A helical minibinder against polyribonucleotide nucleotidyltransferase

The starting design is an 81-residue helical minibinder that lays its third helix across a set of strands in the target, polyribonucleotide nucleotidyltransferase from an Erysipelotrichia bacterium. All structures and binding outcomes here are computed, not measured.

Target sequence: MIMDIVREAKVGEDFEGEVVRVEDYGAFVRLFGEVDGLCHVSRLGWDYINKASDVVKVGDKLKVRVIEIDDHGKVKVSHREFEEKPADYVERPAKVEHTDRPDNFHKGPRKFHK

Starting binder: SPEEEERAKRRLYRLVERLRRLVERASPEEALRIYERYSKIIRRRLNRIVKEYGVSELEFDIYWRLYQISKMVDRIRRAAQ

Folding the sequences together gives this model.
Amino acid sequence: MIMDIVREAKVGEDFEGEVVRVEDYGAFVRLFGEVDGLCHVSRLGWDYINKASDVVKVGDKLKVRVIEIDDHGKVKVSHREFEEKPADYVERPAKVEHTDRPDNFHKGPRKFHK
Amino acid sequence: SPEEEERAKRRLYRLVERLRRLVERASPEEALRIYERYSKIIRRRLNRIVKEYGVSELEFDIYWRLYQISKMVDRIRRAAQ
Repeated sequence: MIMDIVREAKVGEDFEGEVVRVEDYGAFVRLFGEVDGLCHVSRLGWDYINKASDVVKVGDKLKVRVIEIDDHGKVKVSHREFEEKPADYVERPAKVEHTDRPDNFHKGPRKFHK
Repeated sequence: SPEEEERAKRRLYRLVERLRRLVERASPEEALRIYERYSKIIRRRLNRIVKEYGVSELEFDIYWRLYQISKMVDRIRRAAQ
């Protein structure tokens, strides 16, 4: 009997998932049961990656962390937190720091300043 | 314009729905071929919409929907074998 049929993923949860599909823009990773997450190509490593197929293949085991679940249960995951940083990697702020603003749009993927 | 953007997005969602229906009715032999053809068209149109209007949320939703249809293709083909 599968005891996690009603289980749901939570933001911040880690899995060792299996890559079930690879696209240029990212990889779909099976977390548990029939629950999958999309790992965008930008989340597959610390360095620039042109296509997800350059670094993963279907069937690979991939450690991922759930970073977002939308209103419809669509799951985004990230792998790079589990990869070794390049020897010459310089720590830098996340691409999206903090911006914004009263209800205004912003230049980044997140919040504000106009 | 917002009206042009909305029409472009609506046409894209209709094309995704058309793909879903075609796959549902497809023979196991044709399901993958139909999926590959339509997914290529859909992704090309998505790229144009995102380039012109900058709607990253649309990208995620379309990618997710195509993935669900690809799983349907897999089920149809597996049921034949």

The binder's Phe60 rests on the target's Leu38, Lys74, Val75 and Lys76, its Tyr63 on the loop residue Tyr25, and its Trp64 on Phe28, Gly37 and Lys74. Binder Tyr67 lies against target Arg21, Phe28 and Asp36, with a hydrogen bond to Asp36, while binder Ser70 touches Arg21. Salt bridges join binder Asp61 to target Lys74 and binder Lys71 to target Asp36.

Every replacement is in the binder. Each mutant is made from the running best, initially the starting design, and compared with it.

What does Y67E do in the third helix? Result: It is predicted to impair binding severely. Tyr67 covers the target's Arg21 and Phe28 and hydrogen-bonds to Asp36, whereas the mutant cannot be placed with confidence. Glutamate lacks the ring and would bring negative charge near Asp36, and either could explain the loss.

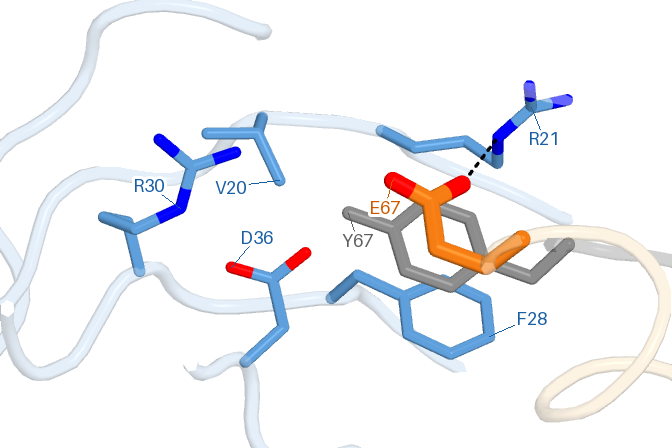
Y67E near target Arg21, Phe28 and Asp36, with the old side chain gray, the new one orange and target residues blue, as in all close-ups. The close-ups each come from a single predicted structure, whose polar contacts are dashed; a bond that most other predictions lack is treated as absent in the text.

How does Y63E + W64H + K71M fare? Result: Predicted binding is impaired, and the binder sits differently. Glu63 grazes the target's His40 in place of resting on Tyr25. His64 leaves the Phe28 patch for Asp24, Tyr25, Val41 and a hydrogen bond to the Asn50 backbone. Met71 meets Tyr48 and Arg92, with no bridge to Asp36. The new contacts apparently do not compensate, though no single replacement can be blamed.

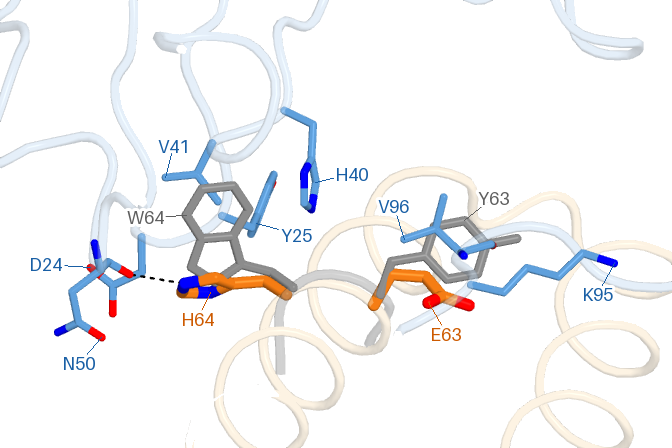
W64H and Y63E near target Asp24, Tyr25, His40 and Asn50, with the old binder laid onto the new pose.

What follows from Y35F + Y63E + K71G? Result: This mutant is predicted to impair binding greatly and has no reliable pose. Tyr35, in the second helix, only brushes the target's Arg21, but the other replacements remove the ring on Tyr25 and the charge paired with Asp36. Their separate effects are unknown.

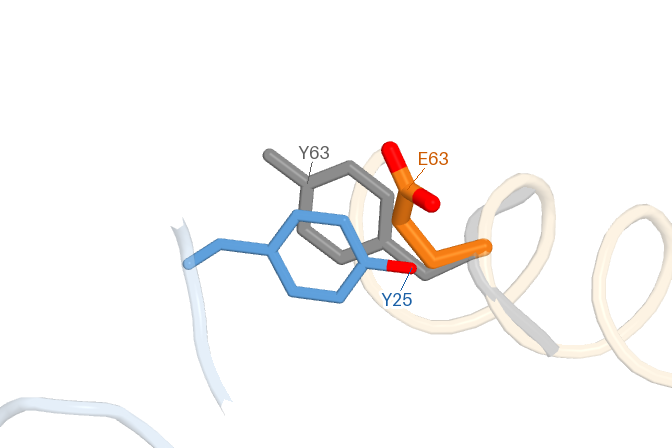
Y63E beside target Tyr25, with the mutant laid onto the earlier pose.

What happens with D61G? Result: The replacement is predicted to impair binding, and the placement becomes uncertain. Glycine cannot form Asp61's salt bridge to the target's Lys74, and its flexibility may also loosen the helix.

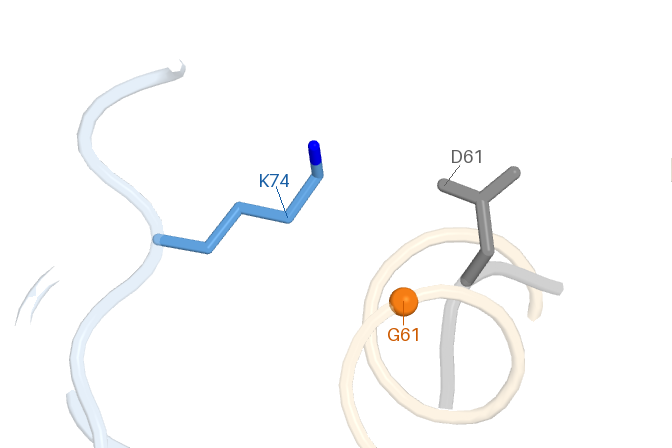
D61G beside target Lys74.

And D61Q, at the same position? Result: Predicted binding is essentially unchanged, so Asp61 stays. Gln61 trades the salt bridge for hydrogen bonds to the target's Asp70 and Lys74. Binder Glu57 gains a bridge to Lys76 but also nears the like charges of target Glu68 and Asp70. Taken with glycine, this suggests that a polar side chain can serve here without a charge.

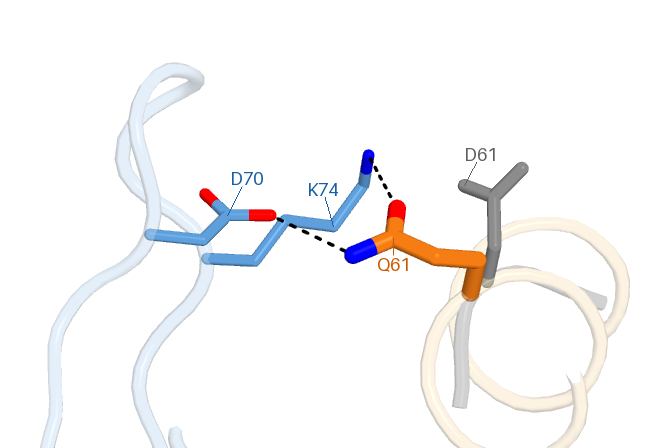
D61Q with target Asp70 and Lys74.

What does R43A + F60D + S70G bring? Result: Together they are predicted to impair binding, with a shifted pose. Asp60 gives up phenylalanine's hydrophobic packing, forming a salt bridge to the target's Lys76 while sitting close to its acidic Glu68 and Asp70. Ala43 loses arginine's faint contact with Glu23 and Tyr25, and Gly70 hydrogen-bonds to Arg21 through its backbone. Charge repulsion is plausible, but is not isolated here.

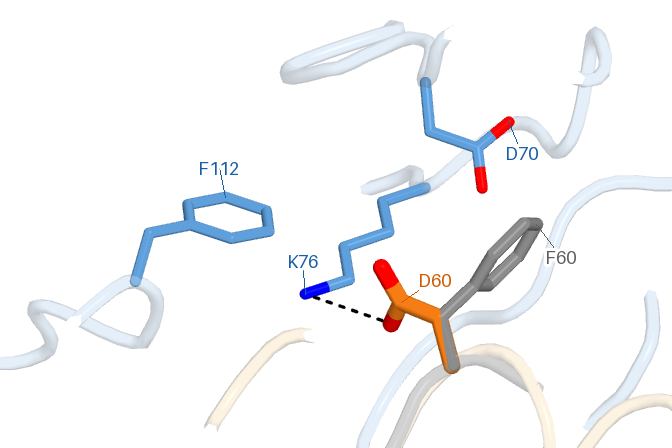
F60D near target Asp70, Lys76 and Phe112, with the old binder laid onto the new pose.

How about F60Q + W64Y + S70Y? Result: Binding is predicted to be badly impaired, and no dependable pose emerges. The mutant removes the ring on the target's Leu38, shrinks the one on Phe28 and adds bulk beside Arg21. Any of these could spoil the fit.

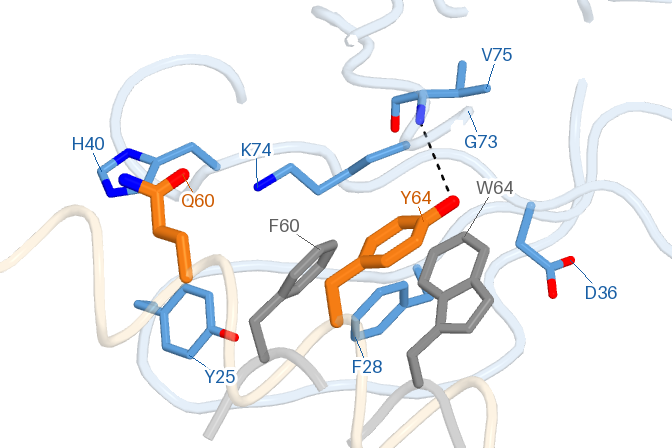
W64Y and F60Q near target Phe28, Asp36, Lys74 and Val75.

What does S70G do alone? Result: It is predicted to impair binding. The pose moves, and Gly70 keeps no lasting contact with the target, where serine touches Arg21. Losing the side chain probably costs both packing and helix stability.

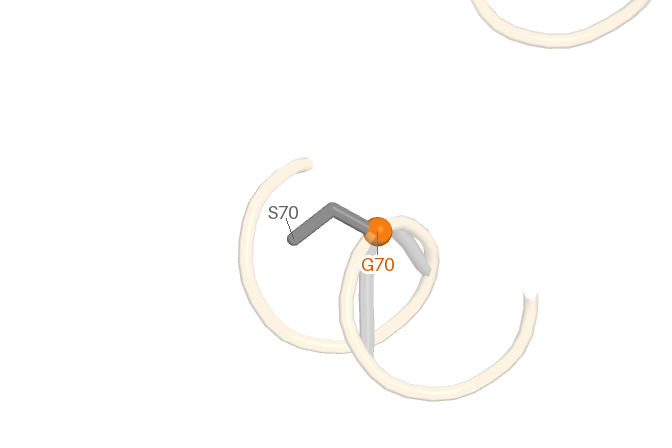
S70G with the old binder laid onto the new pose and no target residue close enough to draw.

What about S70A? Result: This replacement is predicted to improve binding, and the mutant becomes the running best. Alanine packs against the target's Arg21 just as serine does, so the contacts alone do not explain the gain. A likely reason is that alanine favors a helix more than serine, and much more than glycine, while still offering a small packing surface.

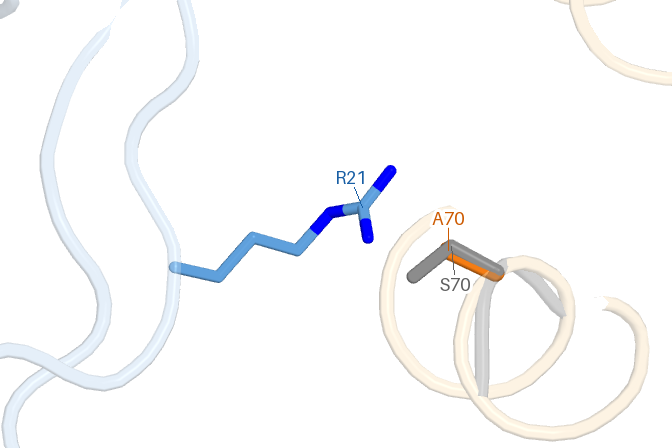
S70A beside target Arg21, with the old binder laid onto the new pose.

What does E4L do in the first helix? Result: It makes no appreciable difference to predicted binding and is not kept. Neither side chain has a steady contact with the target.

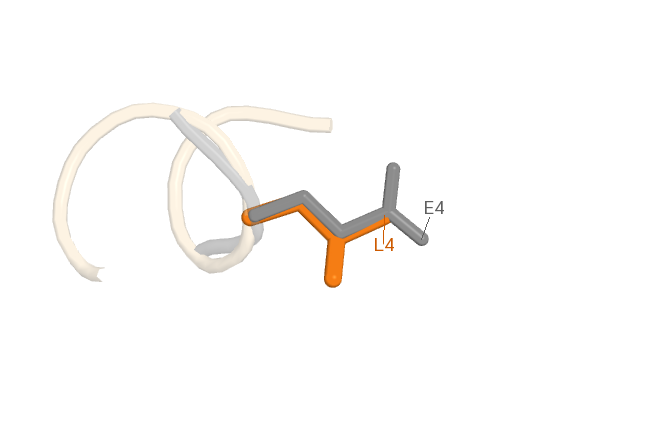
E4L with the old binder laid onto the new pose and no target residue close enough to draw.

How does Y67R fare? Result: Predicted binding is sharply impaired, leaving no trustworthy pose. Arginine could in principle pair with the target's Asp36, but it would also approach Arg21, and it lacks tyrosine's ring for Phe28. Since both charges do poorly here, the missing ring is a likely common cause.

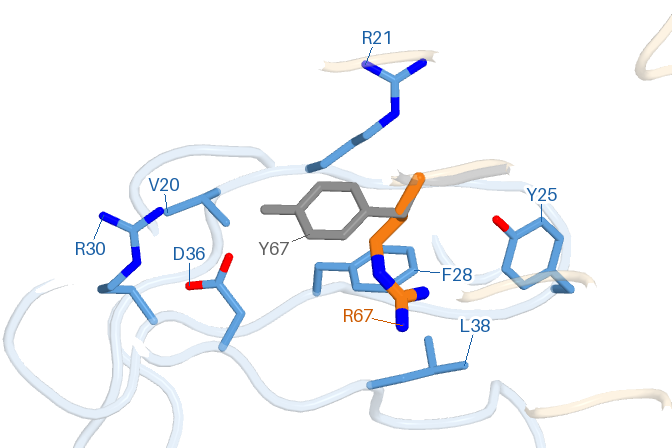
Y67R near target Arg21, Phe28 and Asp36, with the mutant laid onto the earlier pose.

What comes of Y63L? Result: It is predicted to impair binding markedly. In the running best, Tyr63 spans the target's Tyr25 and Leu38, while leucine reaches only Tyr25. Binder Arg43 also leaves Tyr25 and nears the like-charged Arg21. New hydrogen bonds, from binder Tyr35 to Arg21 and binder Asn47 to Tyr25, do not rescue the mutant. The position seems to need a ring's reach as well as hydrophobicity.

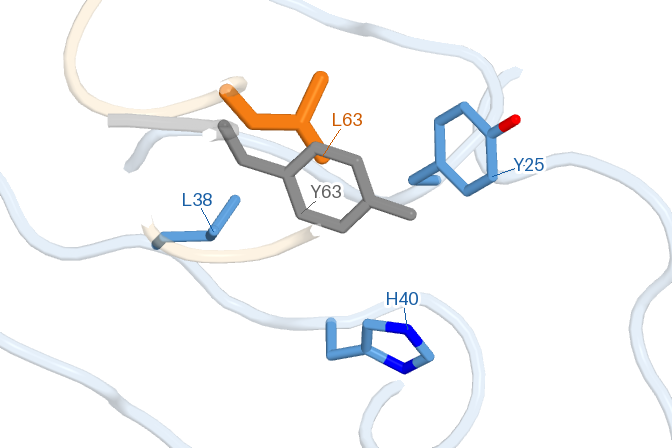
Y63L with target Tyr25, Leu38 and His40.

What does R43W do in the second helix? Result: The mutant is predicted to impair binding. In the running best, Arg43 forms a salt bridge with the target's Glu23 and lies against Tyr25. Tryptophan keeps only the Tyr25 contact, and the pose shifts, perhaps to accommodate its bulk.

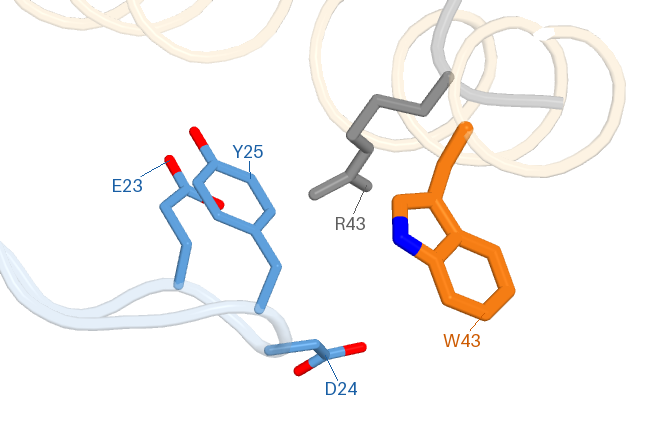
R43W with target Glu23, Asp24 and Tyr25.

What happens with L46K + W64Y + Y67R? Result: A large impairment of binding is predicted, with no confident placement. Leu46 has no steady target contact, but Trp64 covers the target's Phe28, Asp36, Gly37, Leu38 and Lys74. Y67R is very damaging alone, so this mutant says little about the other replacements.

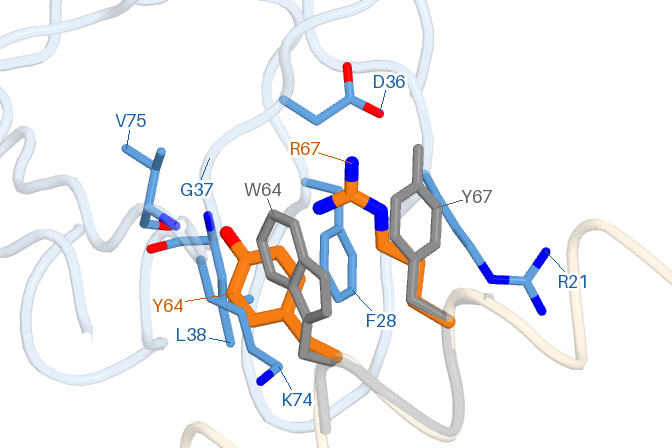
W64Y and Y67R near target Arg21, Phe28, Asp36 and Lys74, with the mutant laid onto the earlier pose.

How does R43Q fare? Result: It is predicted to improve binding and joins Ala70 in the running best. Like tryptophan, glutamine loses the bridge to the target's Glu23, keeps Tyr25 and shifts the pose. The bridge is therefore dispensable in these models, and the contacts do not distinguish the two outcomes. A smaller, neutral side chain may simply fit better beside the loop.

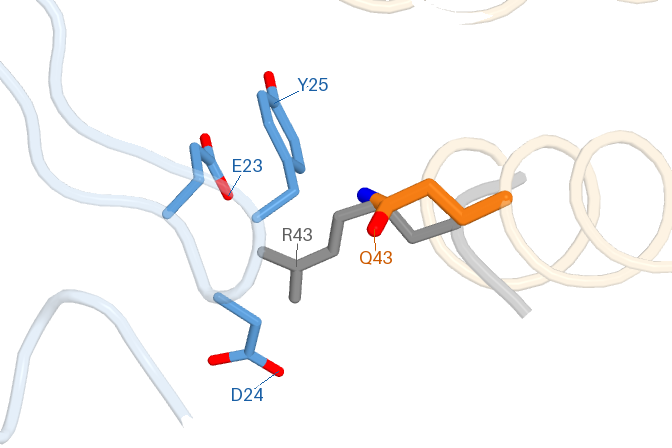
R43Q with target Glu23, Asp24 and Tyr25.

What does E5M + Q43I + Q68E bring? Result: Predicted binding improves, and all three replacements are carried forward. Position 5 stays clear of the target, and Ile43 rests on Tyr25 as glutamine does. Binder Glu68 forms a salt bridge with target Lys74, where Gln68 has no steady contact. As the pose shifts, binder Asp61 loses its own bridge to Lys74 and Phe60 gains contact with target Asp70. The gain cannot be assigned to one replacement.

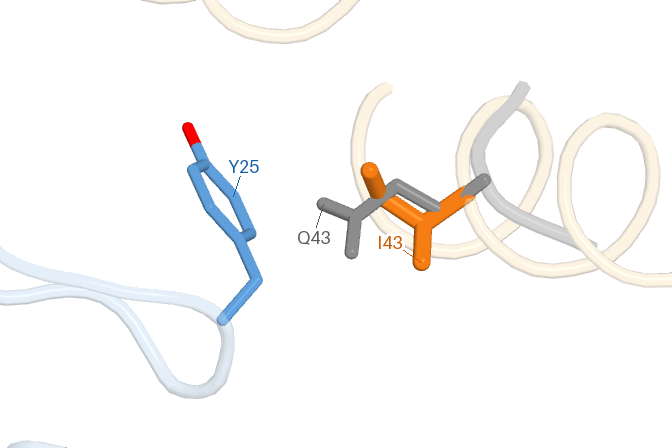
Q43I beside target Tyr25.

What about Y67M? Result: It is predicted to impair binding heavily. In a shifted pose, methionine touches the target's Arg21, Glu23, Tyr25, Gly26, Ala27, Phe28 and Leu38, but the hydrogen bond to Asp36 is gone. Binder Tyr35 gains contact with Glu23 and Asp61 regains Lys74, while Phe60 loses Asp70, Tyr63 loses Leu38 and Trp64 loses Asp36. Tyrosine's ring and hydroxyl probably hold the helix in register in a way a flexible chain cannot.

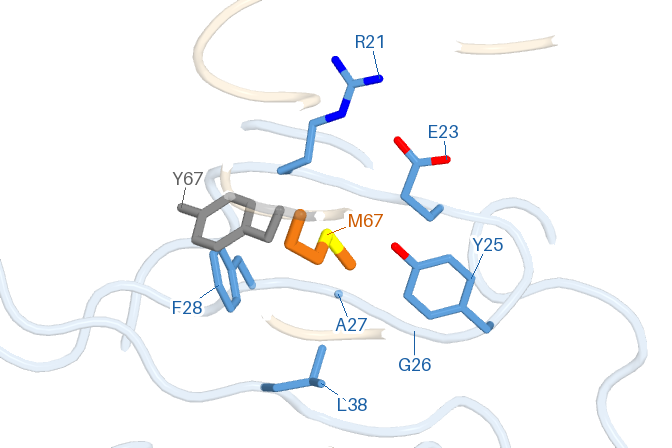
Y67M with target Arg21, Glu23, Tyr25, Phe28 and Leu38.

What does K51Y do in the second helix? Result: Predicted binding stays about level, and the running best is unchanged. Lysine has no steady target contact, while tyrosine, in a shifted pose, lies against the target's Glu97 and hydrogen-bonds to Asp103. These contacts outside the main site bring no evident benefit.

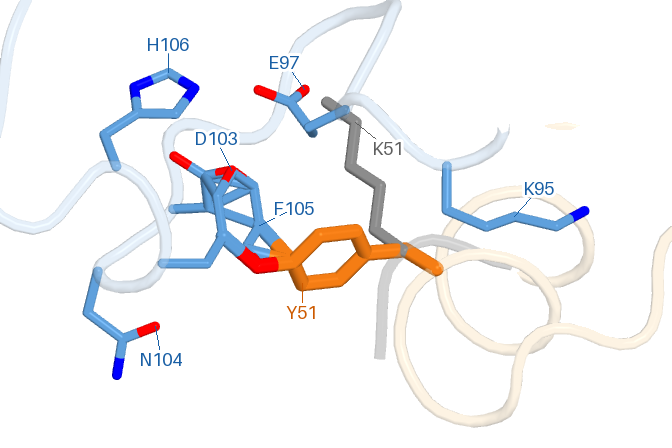
K51Y near target Glu97, Asp103 and Phe105.

The best design overall is E5M + R43I + Q68E + S70A relative to the start. It has a confidently modelled interface and is predicted to bind far better than the starting design.

Final binder: SPEEMERAKRRLYRLVERLRRLVERASPEEALRIYERYSKIIIRRLNRIVKEYGVSELEFDIYWRLYEIAKMVDRIRRAAQ

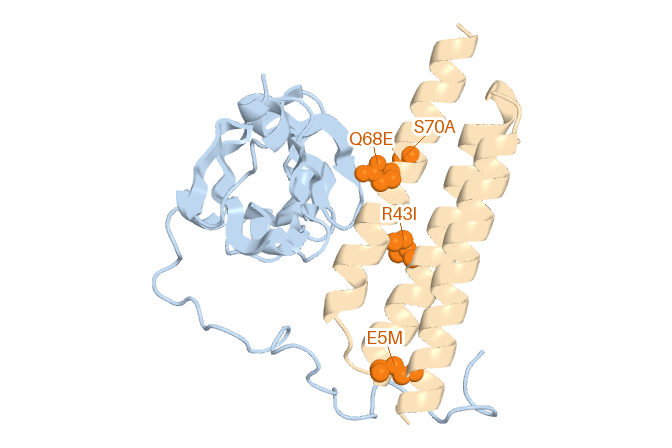
The whole final complex, with the target pale blue, the binder pale orange and side chains that differ from the start as orange spheres.

For this target, the predictions favor a row of aromatic side chains along one face of the binder's third helix. The clearest preferences are Tyr67, covering target Arg21 and Phe28 and hydrogen-bonding to Asp36, and Tyr63, spanning Tyr25 and Leu38. Phe60 and Trp64 complete the row over Leu38, Lys74 and their neighbors. Mutants replacing either fare poorly, although neither is tested alone.

Around this row, the predictions favor alanine at binder position 70, against target Arg21, and a medium-sized neutral residue such as glutamine or isoleucine at 43, against Tyr25. Target Lys74 has an acidic partner in Glu68, whose individual contribution is unknown, and binder position 61 accepts aspartate or glutamine.

They disfavor glycine at 61 or 70, tryptophan at 43, leucine at 63, and charged or flexible substitutes for Tyr67. Extra contacts do not by themselves improve predicted binding, especially when they come at the expense of the aromatic row.